# Substitutions at the interface of a minibinder with MAGI-2

Membrane Associated Guanylate Kinase Inverted-2 (MAGI-2) is a scaffolding protein, and a portion of it served as the target for an 81-residue minibinder. The site comprised a groove between a strand and a helix, together with the neighboring surface. All structures and outcomes here came from computational prediction, and no affinity was measured.

Target sequence: GSSGSSGYKELDVHLRRMESGFGFRILGGDEPGQPILIGAVIAMGSADRDGRLHPGDELVYVDGIPVAGKTHRYVIDLMHHAARNGQVNLTVRRKVLSGPSSG

Starting binder: EIKYELTDEEAKEYAKIFRKYFPGYDLEKNADVDLPIPIKNYDESVDEDGETYPGFYLARLERENGKIVLVIEKRLKSSLV

Backbone model:
């Protein structure tokens, strides 16, 4: 497992689709290699009700498919596919607070 | 990157936004932490369709000469899912 001062944790989040979608914004992926991030969690949407997604999380898998380094369009297409299934499993990576490096 | 020197009111407002995205955020302790925050009214060429979307940016706060400076690294593409 990861140890030391990596400063990240991974979470698996399962969301059901509501009529308004999954209820969060996806950011980034404008260029290959740019991280895909959670931007906003819409109040009373599926992600908000679940409570585990936070703005700033990095999205790394959608239904087991790696999205790190992929384009914005690629990830949105995966989310559209998941919407047709009525649910999605997300894996996100979150930076944990450990204070500034002393440099 | 682009830097904006903030007024005292703006600094208070951005500190609230940063803590929303990073609970416990403190610029003294969290130097080099870029966060994907919304910045309303920063890009005046936003949107000719009449829709008001905040642009999302990787940004951080720095202290320079006793003032708080907003440092904007890049704009992020955004989609609602």
């Amino acid at each position: 497992g990861s140890s030391g001062s990596s400063g990240y944790k991974e979470l698996d989040v399962h969301l059901r689709r509501m009529e308004s979608g999954f209820g969060f914004r996806i950011l980034g992926g404008d260029e290959p290699g740019q991280p895909i991030l959670i931007g906003a969690v819409i109040a009373m949407g599926s992600a908000d009700r679940d409570g585990r997604l936070h703005p700033g999380d990095e999205l790394v898998y959608v239904d087991g498919i790696p999205v790190a380094g992929k384009t914005h369009r690629y990830v949105i297409d995966l989310m559209h596919h998941a919407a047709r299934n009525g649910q999605v499993n997300l894996t996100v990576r979150r930076k944990v607070l450990s204070g500034p490096s002393s440099g | 990157e682009i830097k904006y020197e903030l007024t005292d009111e703006e600094a208070k407002e951005y500190a609230k936004i940063f803590r929303k995205y990073f609970p416990g955020y403190d610029l003294e302790k969290n130097a080099d932490v870029d966060l994907p925050i919304p910045i309303k009214n920063y890009d005046e060429s936003v949107d000719e369709d009449g829709e008001t979307y905040p642009g999302f940016y990787l940004a951080r706060l720095e202290r320079e000469n006793g003032k708080i400076v907003l440092v904007i690294e890049k704009r992020l593409k955004s989609s609602l899912v």

In the starting model, the binder's C-terminal residues K77 to V81 ran along the groove, forming backbone hydrogen bonds with target G28, I26, F24 and F22. Binder Y21, F22 and P36 made further contacts outside it. Each mutant was made from, and compared with, the current lead, meaning the best design up to that point.

## The approach to the groove and the first helix

The first substitution was K77R. Binder K77 lay against target D30 and H72, with its backbone hydrogen-bonded to G28 and D30. Predicted binding remained comparable, and the starting design was kept. Arginine preserved both backbone bonds but sat near the like charge of target R73. Bonds made through the backbone probably explained why either side chain served.

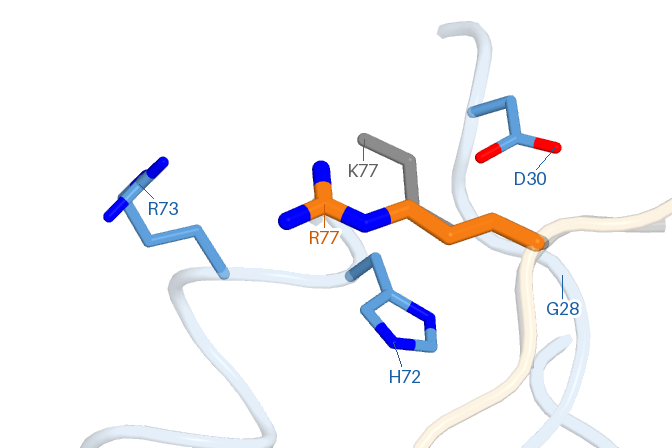
K77R with target G28, D30, H72 and R73, showing the old side chain in gray, the new one in orange and target residues in blue. Dashes in these pictures mark polar contacts in a single prediction; the description keeps to bonds found in a majority of the models.

K12E reversed a charge in the binder's first helix, where lysine had no consistent contact with the target. In silico, it raised affinity, and the mutant became the current lead. Glutamate made no lasting contact either, but binder Y21, N30 and P36 gained contacts with target H54, L97 and L27, respectively, while some others lapsed. The benefit was presumably indirect.

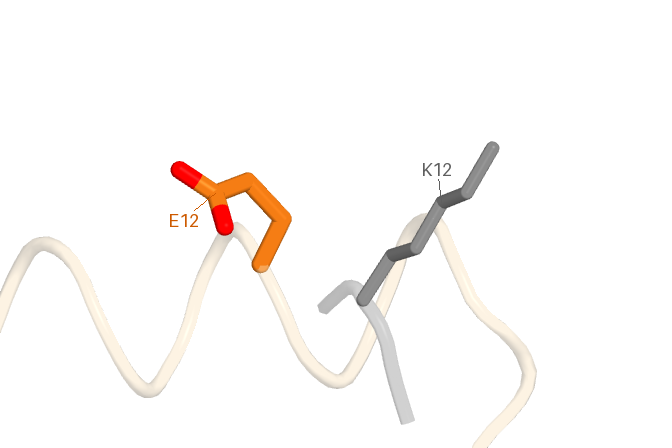
K12E, with no target residue near enough to be drawn.

S78D replaced a serine in the binder's terminal strand that hydrogen-bonded to target R25. With this modification, computed affinity fell. Aspartate rested against target L27 and formed no salt bridge with R25, suggesting that the geometry of the small hydroxyl mattered more than an opposite charge.

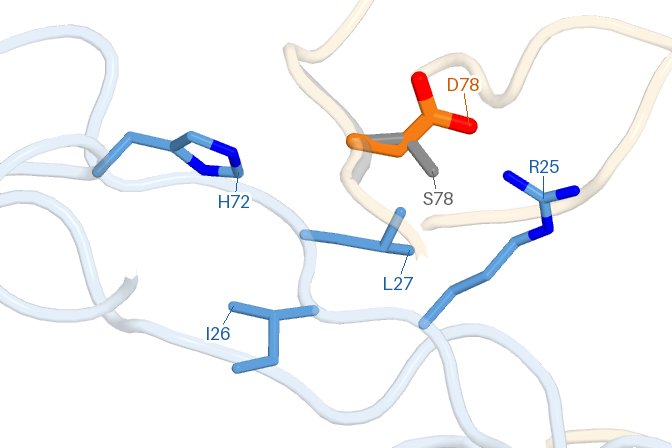
S78D with target R25, I26, L27 and H72.

L76M altered a binder loop residue that lay against target L27 and G28. In predicted binding, the mutant was essentially unchanged, and leucine stayed. Methionine kept both contacts and also reached target L37, so this patch appeared to accept either hydrophobic side chain.

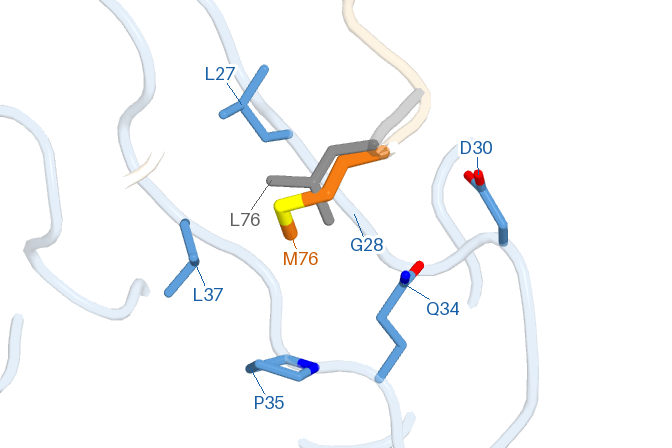
L76M with target L27, G28, D30, Q34, P35 and L37.

D32S+S78K changed a binder loop residue whose backbone bonded to target K95, along with the serine bonded to target R25. The pair was predicted to leave the binder far less able to bind. S32 had no stable contact, and K78 only grazed target I26, L27 and H72. Losing the hydroxyl and placing a positive charge near R25 may have hurt, but the two substitutions were not separated.

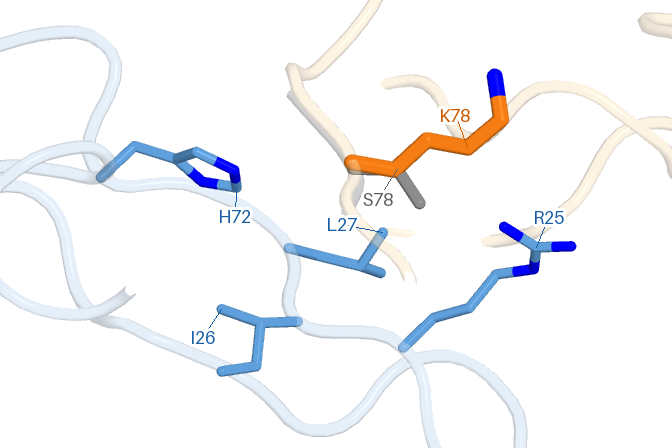
S78K with target R25, I26, L27 and H72.

## The outer patch and the groove walls

F22Y added a hydroxyl to the binder loop phenylalanine that rested on target K95 and L97. Modelled binding deteriorated. Tyrosine retained only L97, and binder P36 lost target L27 and P55. The larger, more polar ring may have disturbed the packing of this outer patch.

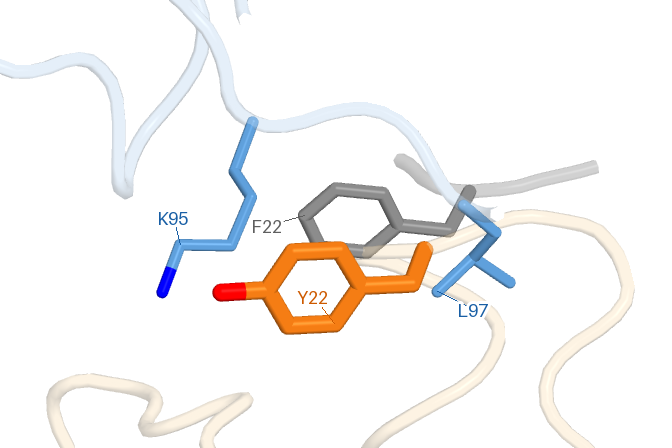
Binder F22Y with target K95 and L97.

K74R+S79N changed two binder strand residues: K74 skimmed target Q34, while S79 hydrogen-bonded to target I26 and H72 and touched I76. In silico, the pair raised affinity, and both were carried forward. R74 remained marginal, whereas N79 kept the serine's interactions and added packing against H72. Binder E48 also gained a salt bridge with target R73. Fuller contact with the target helix was a plausible cause, although neither substitution could be credited alone.

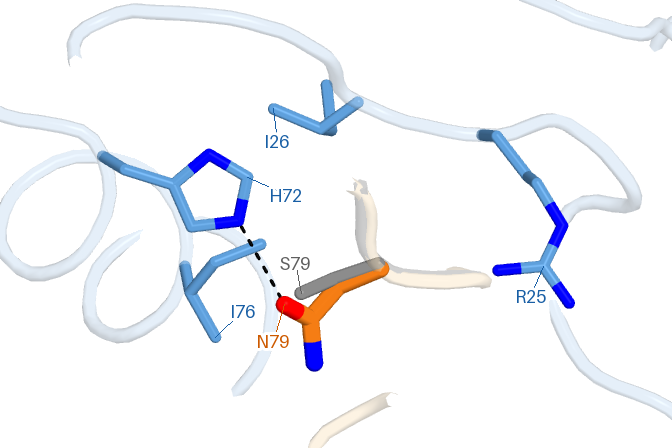
S79N with target R25, I26, H72 and I76.

F56T removed a binder ring that lay across target R25, L27 and A40. With this substitution, predicted affinity rose, giving a new lead. Threonine touched only L27. Binder E48 settled against target H72 and R73, while the bonds from binder D47 to target R25 and binder N79 to target H72 disappeared. Threonine generally suits strands, but the contacts did not clearly explain the gain.

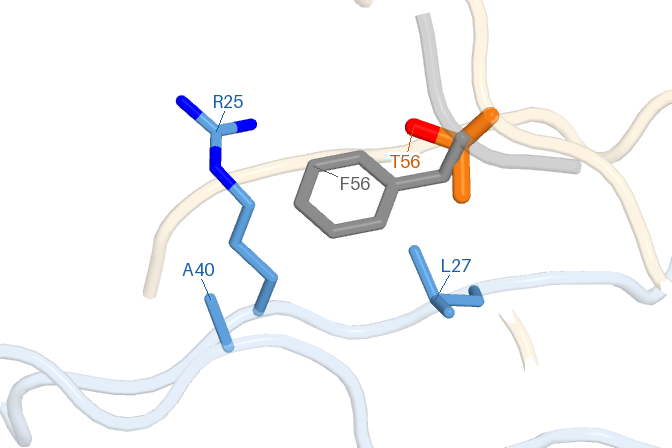
F56T with target R25, L27 and A40.

R75E+N79H replaced a binder arginine that grazed target D30 and the asparagine that contacted target I26 and I76. In computed binding, the mutant was impaired. Both new residues kept the old contacts, but binder E48 left target H72 and R73, and binder D47 regained its salt bridge. Either the charge reversal or the rigid histidine ring could have been responsible.

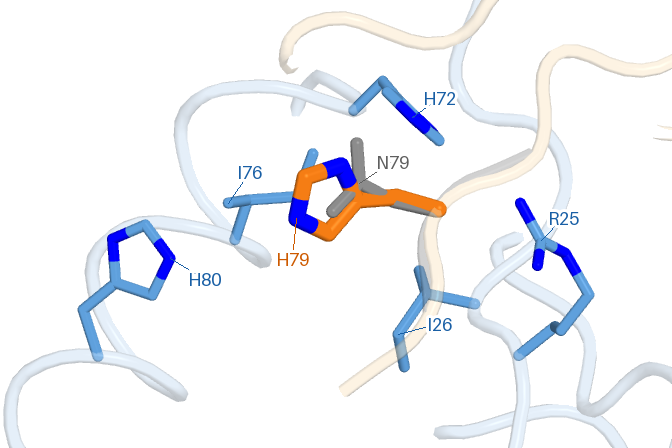
N79H with target R25, I26, H72, I76 and H80.

## The surfaces flanking the groove

F22V put a small branched side chain in place of the binder ring touching target K95 and L97. The mutant was predicted to be far less able to bind. Valine reached only L97, and binder Y21, D32 and P36 lost interactions with target H54, K95 and P55, respectively. It was probably too short to support the patch.

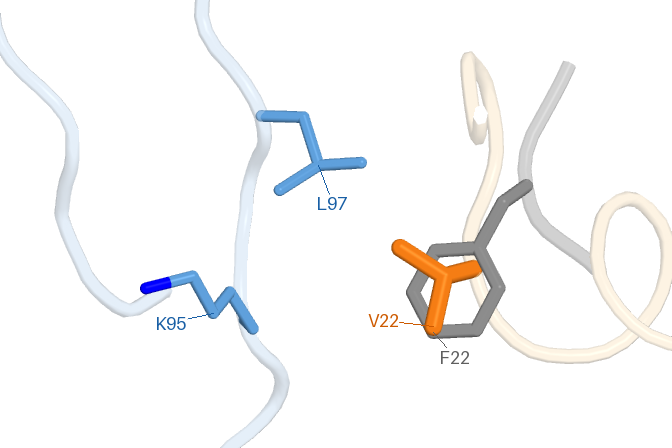
Binder F22V with target K95 and L97.

F22L replaced the same ring with a longer aliphatic group than valine. Predicted binding deteriorated sharply. Leucine also missed target K95, and the same neighboring interactions were lost. Taken with tyrosine and valine, this suggested a need for a flat, unsubstituted ring as well as hydrophobicity.

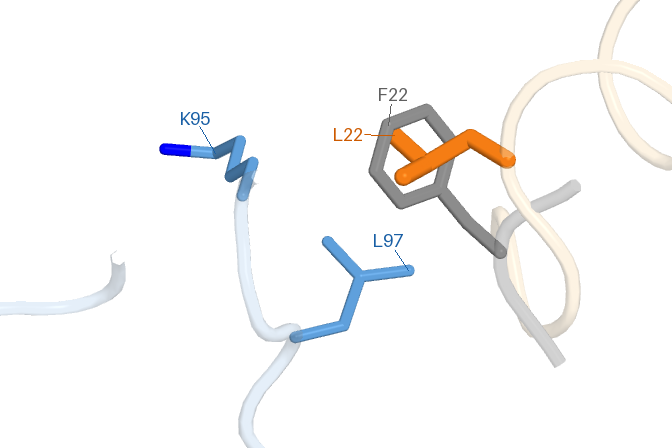
Binder F22L with target K95 and L97.

L35I changed a residue in the binder's second strand that only brushed target P55 and G56. In silico, it lowered affinity greatly. Isoleucine made no consistent contact, and binder Y21, D32 and P36 again lost interactions. Leucine may have helped to position this part of the binder.

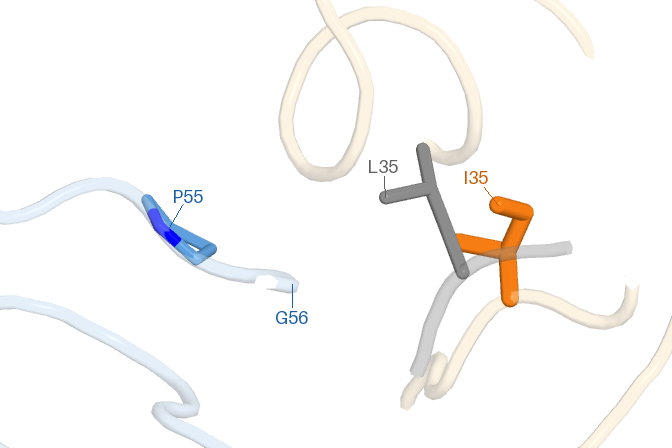
L35I with target P55 and G56.

P36M replaced the adjacent binder proline, which nestled against target L27, P55 and G56. With this change, computed affinity fell steeply. The binder shifted, leaving methionine without a stable contact. Proline's compact ring and constrained backbone probably fitted this surface better than a long, flexible chain.

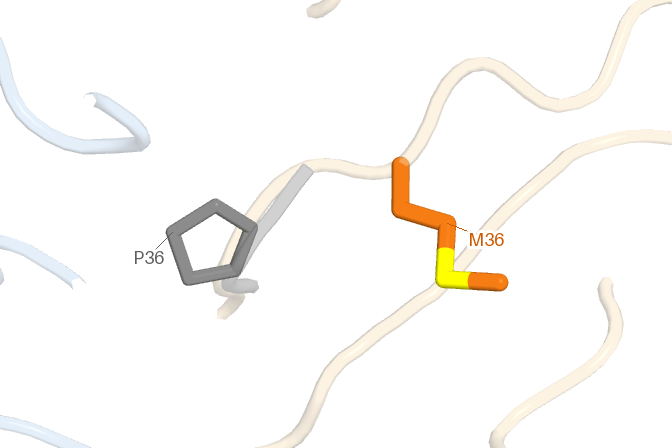
P36M, with the old binder overlaid on the new pose and no target residue near enough to be drawn.

D49K reversed the charge of a binder loop residue that lightly touched target H80. In predicted binding, the mutant was severely impaired. Lysine found no regular partner, and the pose changed, with losses at target H54, P55 and K95. Repulsion from basic target residues was possible, but the slight original contact did not explain so large an effect.

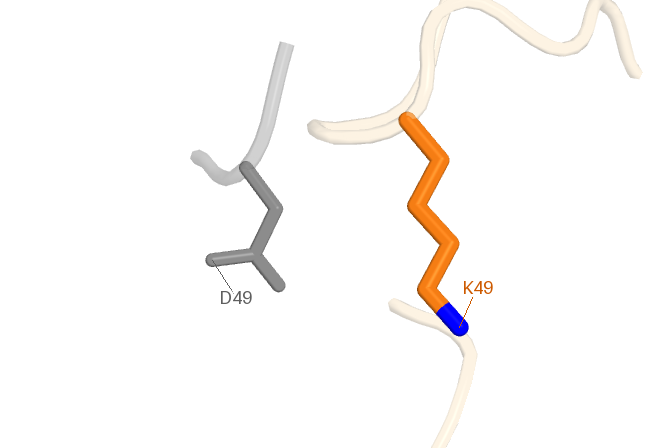
D49K, with the old binder overlaid on the new pose and no target residue near enough to be drawn.

L35V shortened the binder leucine beside target P55 and G56. The modelling left this mutant much less able to bind. Valine had no lasting contact, and binder P36 came away from both residues. Because valine and isoleucine both branch next to the backbone, that shape seemed poorly suited here.

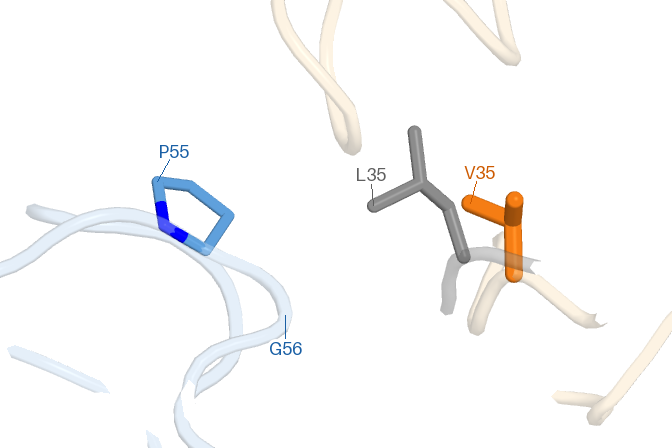
L35V with target P55 and G56.

N30M made a binder loop residue that touched target L97 more hydrophobic. Computed binding deteriorated. Methionine lost the contact, which passed to binder A31, and the salt bridge from binder D32 to target K95 gave way to a backbone hydrogen bond. The loop probably rearranged.

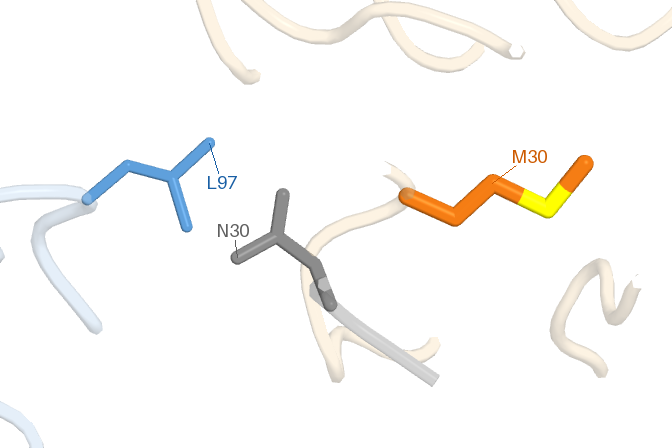
N30M with target L97.

## The terminal strand against the target helix

N79R lengthened the binder residue that paired with the backbone of target I26 and touched I76. In silico, it raised affinity, and it was retained. Arginine kept both interactions and added packing against target H72. Binder D47 formed a salt bridge with target R25, and binder E48 exchanged its contacts with target H72 and R73 for a hydrogen bond to H80, although binder D32 lost its salt bridge. The long, flexible side chain may have fitted better along the helix.

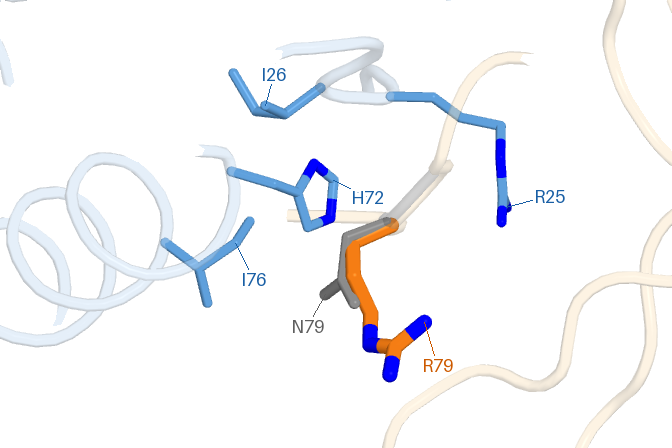
N79R with target R25, I26, H72 and I76.

## The whole interface

The best design was K12E+F56T+K74R+S79R relative to the start. It was predicted to bind far better than the starting binder, and its interface was modelled with confidence.

Final binder: EIKYELTDEEAEEYAKIFRKYFPGYDLEKNADVDLPIPIKNYDESVDEDGETYPGTYLARLERENGKIVLVIERRLKSRLV

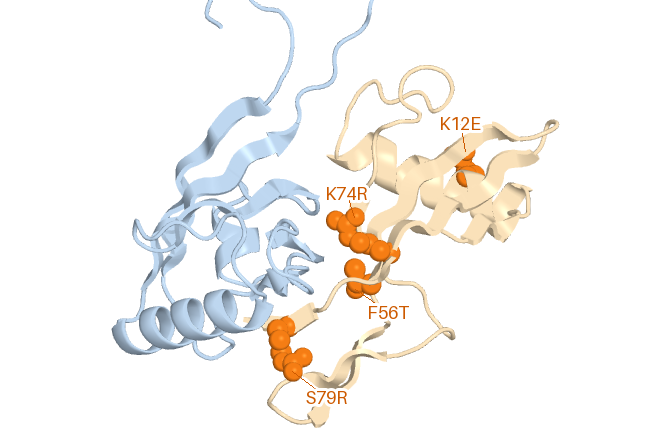
The final complex, with the target in pale blue, the binder in pale orange and side chains differing from the start as orange spheres.

The predictions favored a terminal strand paired with the target backbone. Binder L80 and V81, which were never varied, supplied hydrophobic packing around target F24. Serine suited binder position 78, beside target R25, and arginine suited position 79, against target H72 and I76. Binder position 76 accepted leucine or methionine, and position 77 lysine or arginine.

Outside the groove, the models favored binder F22 against target K95 and L97, and compact P36 against target L27, P55 and G56, with binder N30, L35 and D49 preserved. They also preferred threonine to phenylalanine at binder position 56 and glutamate to lysine at 12. The binder changes they advised against were tyrosine or aliphatic side chains at 22, branching next to the backbone at 35, methionine at 30 or 36, lysine at 49, and aspartate or possibly lysine at 78.